Client: The target is a bacterial glycine cleavage system H protein: MSNPSNLRYAPTHEWAKQDGDVVTIGVTAFAIEQLTEPTYLELPTVGAELKAGDKFGIIESYKSTSDLYSPVAGTVIERNEPLVDDGPTKRKGDPKPVNDDAFGAGWMVKIKLAPGATLEHLLTAAQYDQQLASEGH

The starting nanobody, numbered sequentially along its chain, is: QVQLVESGGGLVQAGGTLKLSCAASGSDSRLIEMAWYRQAPGKQRELVASITDSGSTNYADSVKGRFTISKDNAENTLYLRMNSLKPEDTAVYYCKAIYIEDGPFYIYWGQGTQVTVSS

Where does it sit?

Consultant: On target strand residues S64 to D67 and Y69, loops around P11, G53 and H121, and a helix bearing Q131 and E135. Every structure and outcome here is computed, with nothing measured.

Client: Trial 1 combines R30P, D53G and N58Y. In CDR1, R30 hydrogen-bonds to the backbone of target A52 and G53 and salt-bridges D54. In CDR2, D53 and N58 graze target Y69 and S64.

Consultant: The modelled interface deteriorates sharply, leaving no reliable pose. Losing arginine's polar contacts may matter, but the mutations cannot be separated.

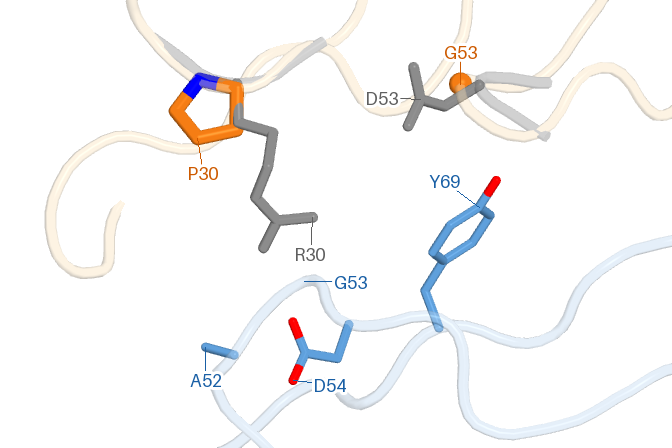
R30P and D53G near target A52, G53, D54 and Y69, with old side chains gray, new ones orange and target residues blue. Dashes in these pictures mark polar contacts in a single prediction; a bond that most other predictions lack is treated as absent in the text.

Client: Trial 2 is I32S, in CDR1. The isoleucine rests against target G53 and Y69.

Consultant: It scores far below the start, and its placement is uncertain. Serine is probably too small and polar to cover the tyrosine ring.

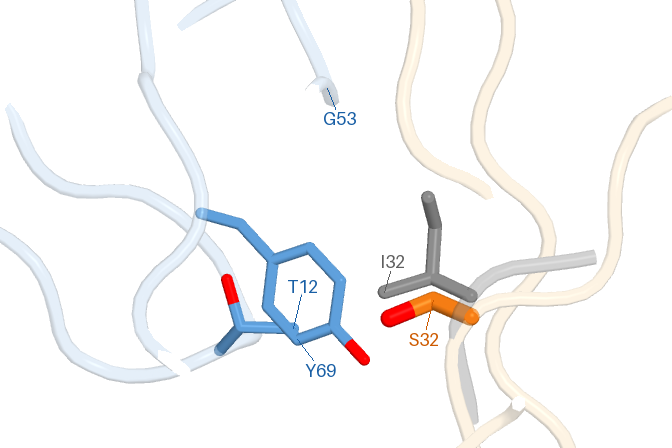
I32S beside target T12, G53 and Y69.

Client: Trial 3 makes S56A, I100V and F105T. S56 in CDR2 hydrogen-bonds to target D67. In CDR3, I100 touches target A52, while F105 nestles among A10, P11, P71, H121 and L122.

Consultant: This is predicted to bind more weakly. A56 meets target T65 without bonding to D67, V100 shifts to G53, and T105 keeps only P11. Binder R30 and I98 also shed contacts. Removing the aromatic ring from its largely hydrophobic patch is a plausible cause.

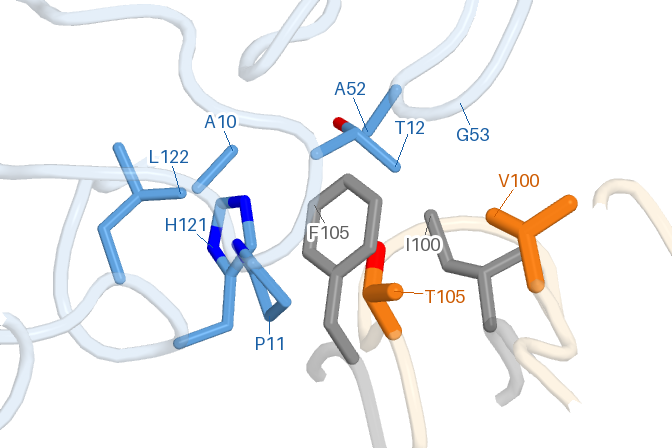
F105T and I100V with target A10, P11, T12, A52, G53, H121 and L122.

Client: Trial 4 is T52D, replacing a CDR2 threonine that hydrogen-bonds to target D67.

Consultant: It falls far below the start, with no dependable pose. A carboxylate in place of the donor would likely repel D67.

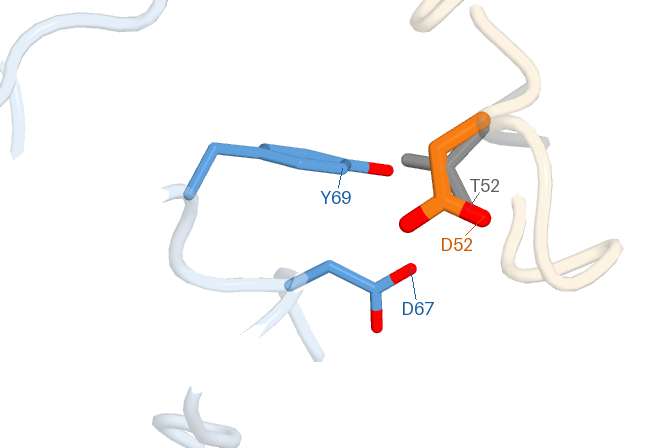
T52D laid onto the earlier pose, near target D67 and Y69.

Client: Trial 5 takes I100V alone, trimming the side chain against target A52.

Consultant: The modelled interface improves, making this the incumbent, the design that subsequent mutations build on. V100 lies against target G53, and binder framework Y37 gains a hydrogen bond to target E135. The shorter residue may let the nanobody settle better.

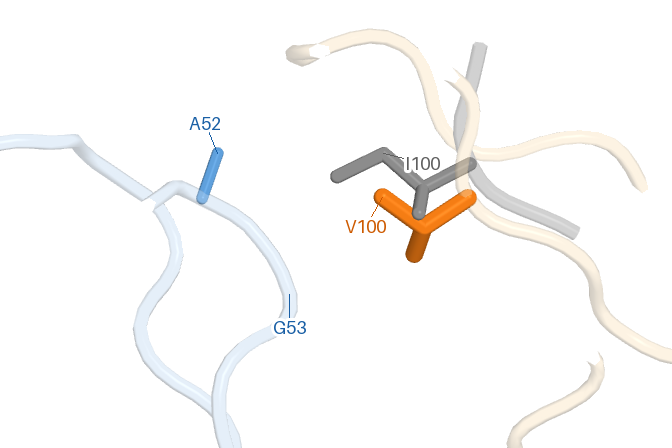
I100V beside target A52 and G53.

Client: Trial 6 is S54N. This CDR2 serine also hydrogen-bonds to target D67.

Consultant: Predicted binding weakens. N54 only brushes target K55 and D67, suggesting that the longer amide cannot reproduce the hydroxyl's geometry.

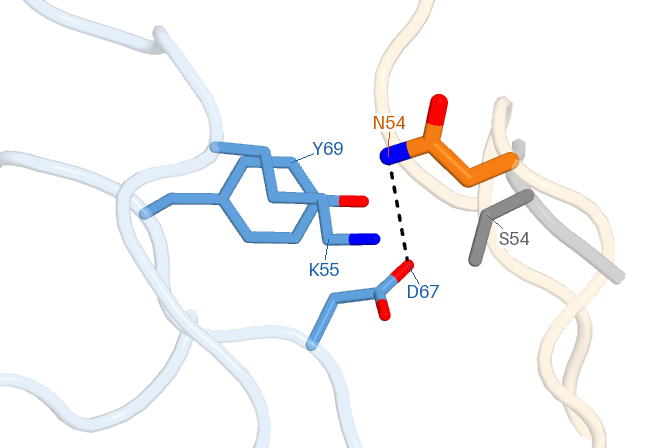
S54N near target K55, D67 and Y69.

Client: Trial 7 pairs S56D and T57S in CDR2. In the incumbent, S56 leans on target T65 and T57 skims it.

Consultant: The pair scores below the incumbent. D56 still meets T65, while S57 has no consistent partner. Negative charge near target D67 may be responsible.

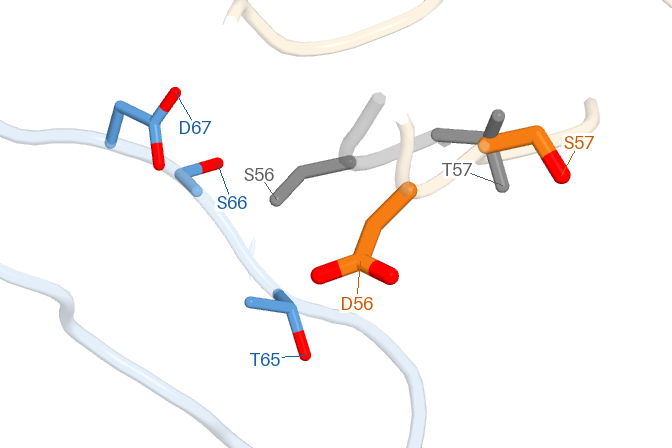
S56D and T57S alongside target T65, S66 and D67.

Client: Trial 8 combines R30M and T52D. R30 bonds to target D54 and the G53 backbone, and T52 to D67.

Consultant: The modelled interface deteriorates badly, and no convincing pose emerges. T52D did that alone earlier, so methionine's effect is unknown, although it cannot form a salt bridge.

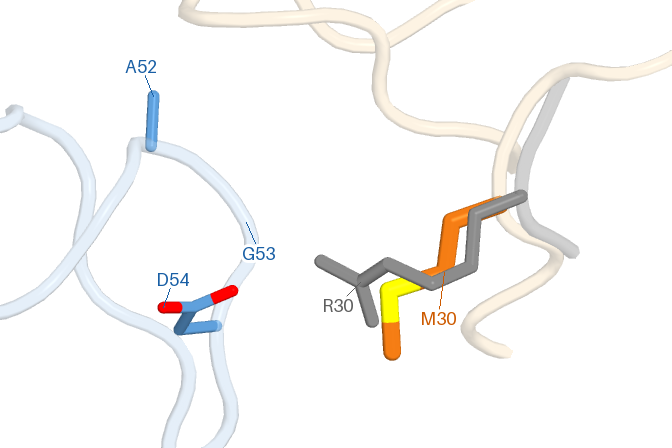
R30M laid onto the earlier pose, near target A52, G53 and D54.

Client: Trial 9 is I32Y. I32 presses on target Y69 and hydrogen-bonds to it through the backbone.

Consultant: It scores far below the incumbent and cannot be placed reliably. Tyrosine may be too bulky. Taken with serine, that suggests a medium-sized hydrophobic slot.

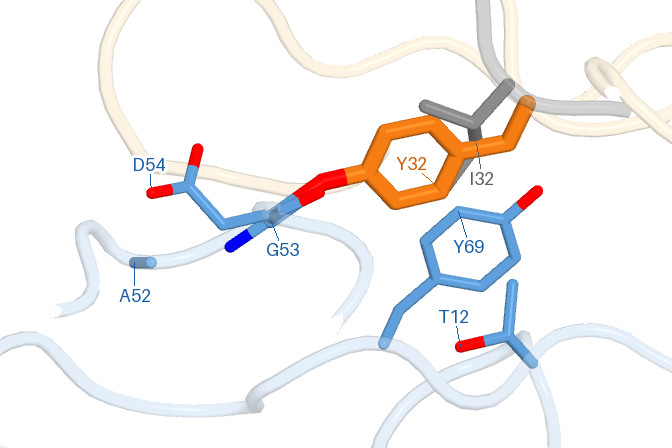
I32Y among target T12, A52, G53, D54 and Y69.

Client: Trial 10 is I107E, in CDR3, where isoleucine contacts target P11 and Q131.

Consultant: Predicted binding is much weaker, with the pose in doubt. Glutamate presumably gives up nonpolar contact with the proline and brings negative charge near target E135.

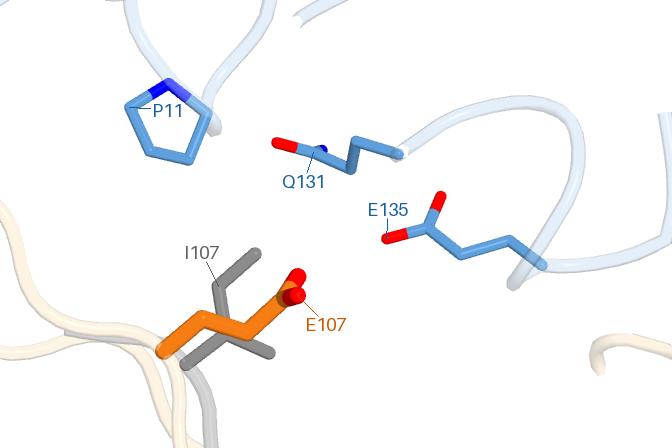
I107E near target P11, Q131 and E135.

Client: Trial 11 joins I32L and S56N, at residues resting on target Y69 and T65 respectively.

Consultant: The pair is predicted to bind more tightly and becomes the incumbent. L32 keeps its hold on Y69 and reaches target T12 and G53. N56 stays on T65 and hydrogen-bonds to D67. Leucine's shape, the neutral donor, or both could explain the gain.

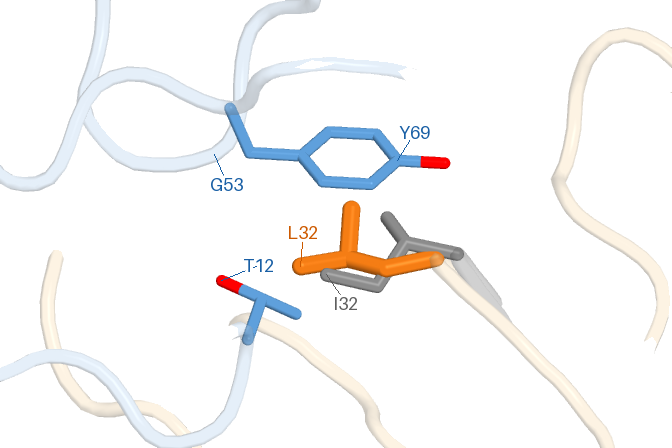
I32L with target T12, G53 and Y69.

Client: Trial 12 makes S54G and I107S. S54 now hydrogen-bonds to target K55 and D67, and I107 still covers P11 and Q131.

Consultant: The modelled interface deteriorates severely, without a trustworthy pose. A bonding hydroxyl and a hydrophobic side chain go together, and either loss could matter.

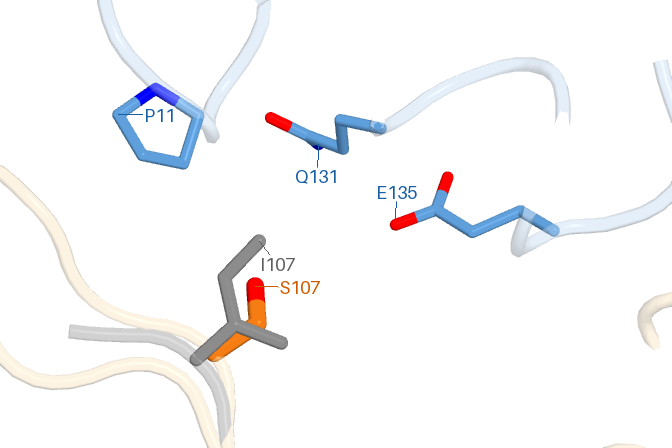
I107S laid onto the earlier pose, near target P11, Q131 and E135.

Client: Trial 13 combines D53G, N56P and I107S. Binder D53 grazes target D67 and Y69, N56 engages T65 and D67, and I107 sits on P11 and Q131.

Consultant: This scores far below the incumbent, and its orientation is unclear. Proline cannot donate a hydrogen bond, and glycine may loosen CDR2. I107S is shared with the previous trial, but is never tested alone.

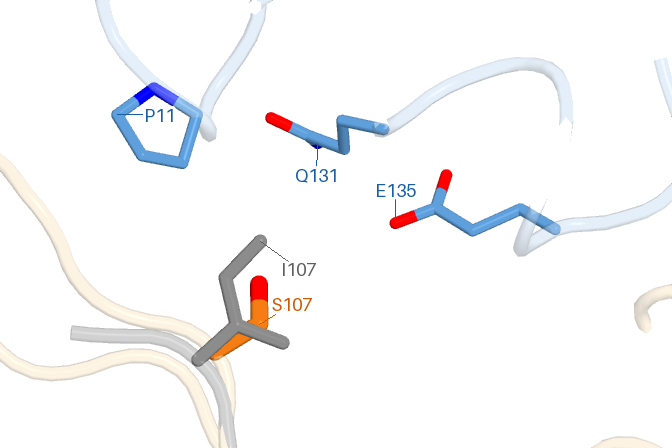
I107S overlaid on the earlier pose, with target P11, Q131 and E135.

Client: Trial 14 pairs E33I and P104V. E33 in CDR1 lightly touches target T12 and Y69, and P104 in CDR3 lies against H121.

Consultant: The modelled interface improves, and both are kept. I33 settles against T12 and Y69, while V104 mostly leaves H121. Binder D53 gains a hydrogen bond to Y69, despite nearing the like-charged D67. Nonpolar cover for the tyrosine may help, though neither mutation is isolated.

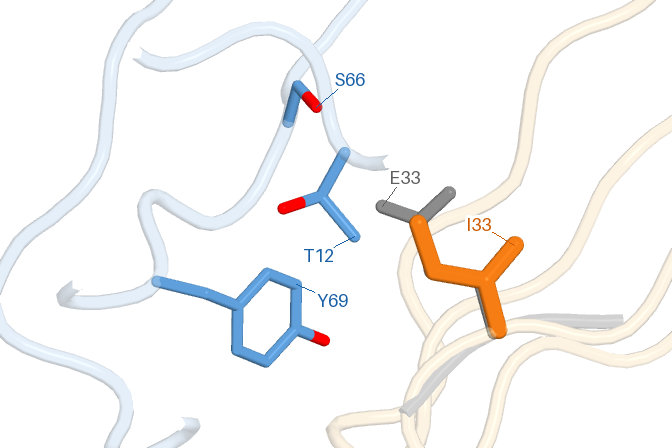
E33I near target T12, S66 and Y69.

Client: Trial 15 makes S29G, T52S and N58K. S29 in CDR1 has no regular partner, T52 bonds to target D67, and N58 rests on S64.

Consultant: The trio scores above the incumbent and replaces it. G29 stays free, S52 preserves the D67 bond, and K58 spans target S64 and S66, hydrogen-bonding to S66. Binder I33 lets go of T12. Lysine's reach along the strand is a possible reason for the gain.

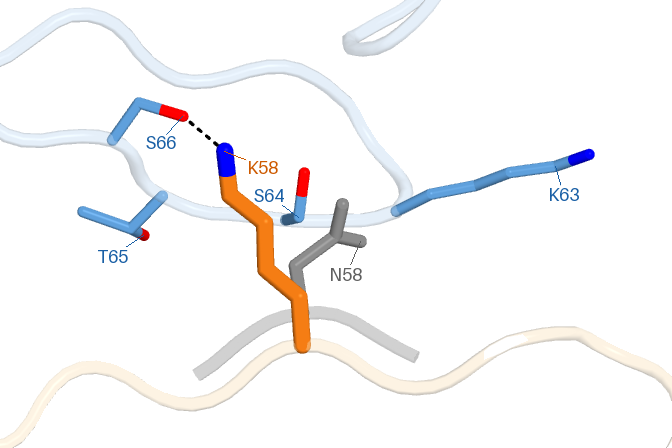
N58K alongside target K63, S64, T65 and S66.

Client: Trial 16 is L32I, S52L and K58L. The current residues hydrogen-bond to target Y69, D67 and S66 respectively, L32 through its backbone.

Consultant: It is predicted to bind far more weakly. I32 still touches Y69, L52 lies on S66 and D67, and L58 skims S64, but their hydrogen bonds vanish, as does the one from binder D53 to Y69. Leucines probably suit this polar strand poorly.

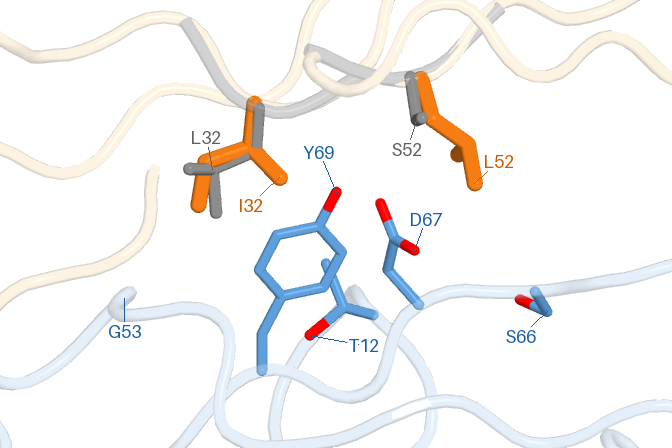
L32I and S52L with target T12, G53, S66, D67 and Y69.

Client: Trial 17 pairs L32F and D53N. Both current residues touch and hydrogen-bond to target Y69, and D53 sits close to D67.

Consultant: It scores far below the incumbent. F32 contacts target T12 and Y69 without the backbone bond, N53 only brushes Y69, and binder R30 loses its bond to target G53. The ring may crowd the site, as suspected for tyrosine. Any relief from removing the like charge does not compensate.

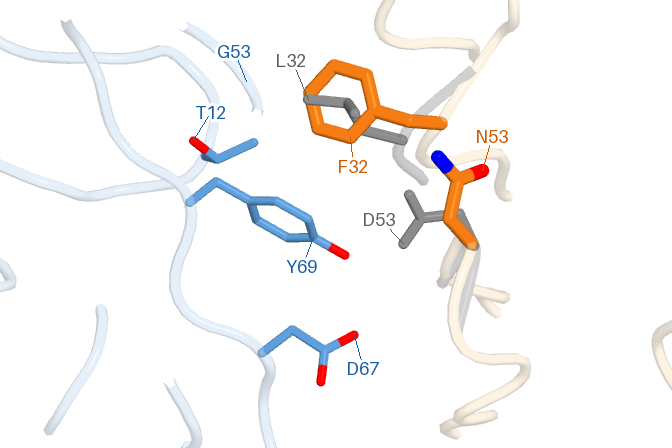
L32F and D53N near target T12, G53, D67 and Y69.

Client: Which design is best overall?

Consultant: The one from trial 15, carrying S29G, I32L, E33I, T52S, S56N, N58K, I100V and P104V. It scores far above the start, with a confidently predicted interface: QVQLVESGGGLVQAGGTLKLSCAASGSDGRLLIMAWYRQAPGKQRELVASISDSGNTKYADSVKGRFTISKDNAENTLYLRMNSLKPEDTAVYYCKAIYVEDGVFYIYWGQGTQVTVSS

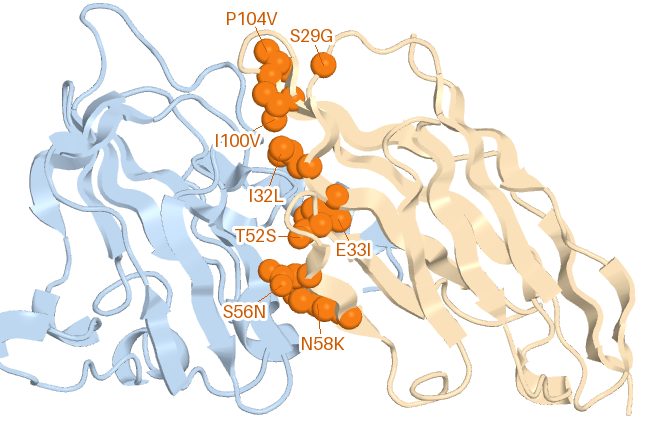
The final complex, with the target pale blue, the binder pale orange and side chains that differ from the start as orange spheres.

Client: What does this target want from a binder?

Consultant: The predictions favor medium aliphatic side chains at binder 32 and 33 against target Y69, and valine at 100 against G53. Binder I98, F105 and I107 supply hydrophobic cover around target P11.

Target D67 suits neutral donors, with small hydroxyls at binder 52 and 54 and asparagine at 56. Binder K58 bonds to target S66, and D53 to Y69. Binder R30 and K96 pair with target D54 and E135, the latter also flanked by framework Y37 and W109.

The predictions argue against serine or aromatics at binder 32, acid at 52 or 107, and asparagine at 54. Less certainly, since these came in combination, they disfavor acid or proline at 56, leucines at 52 and 58, and giving up R30 or F105.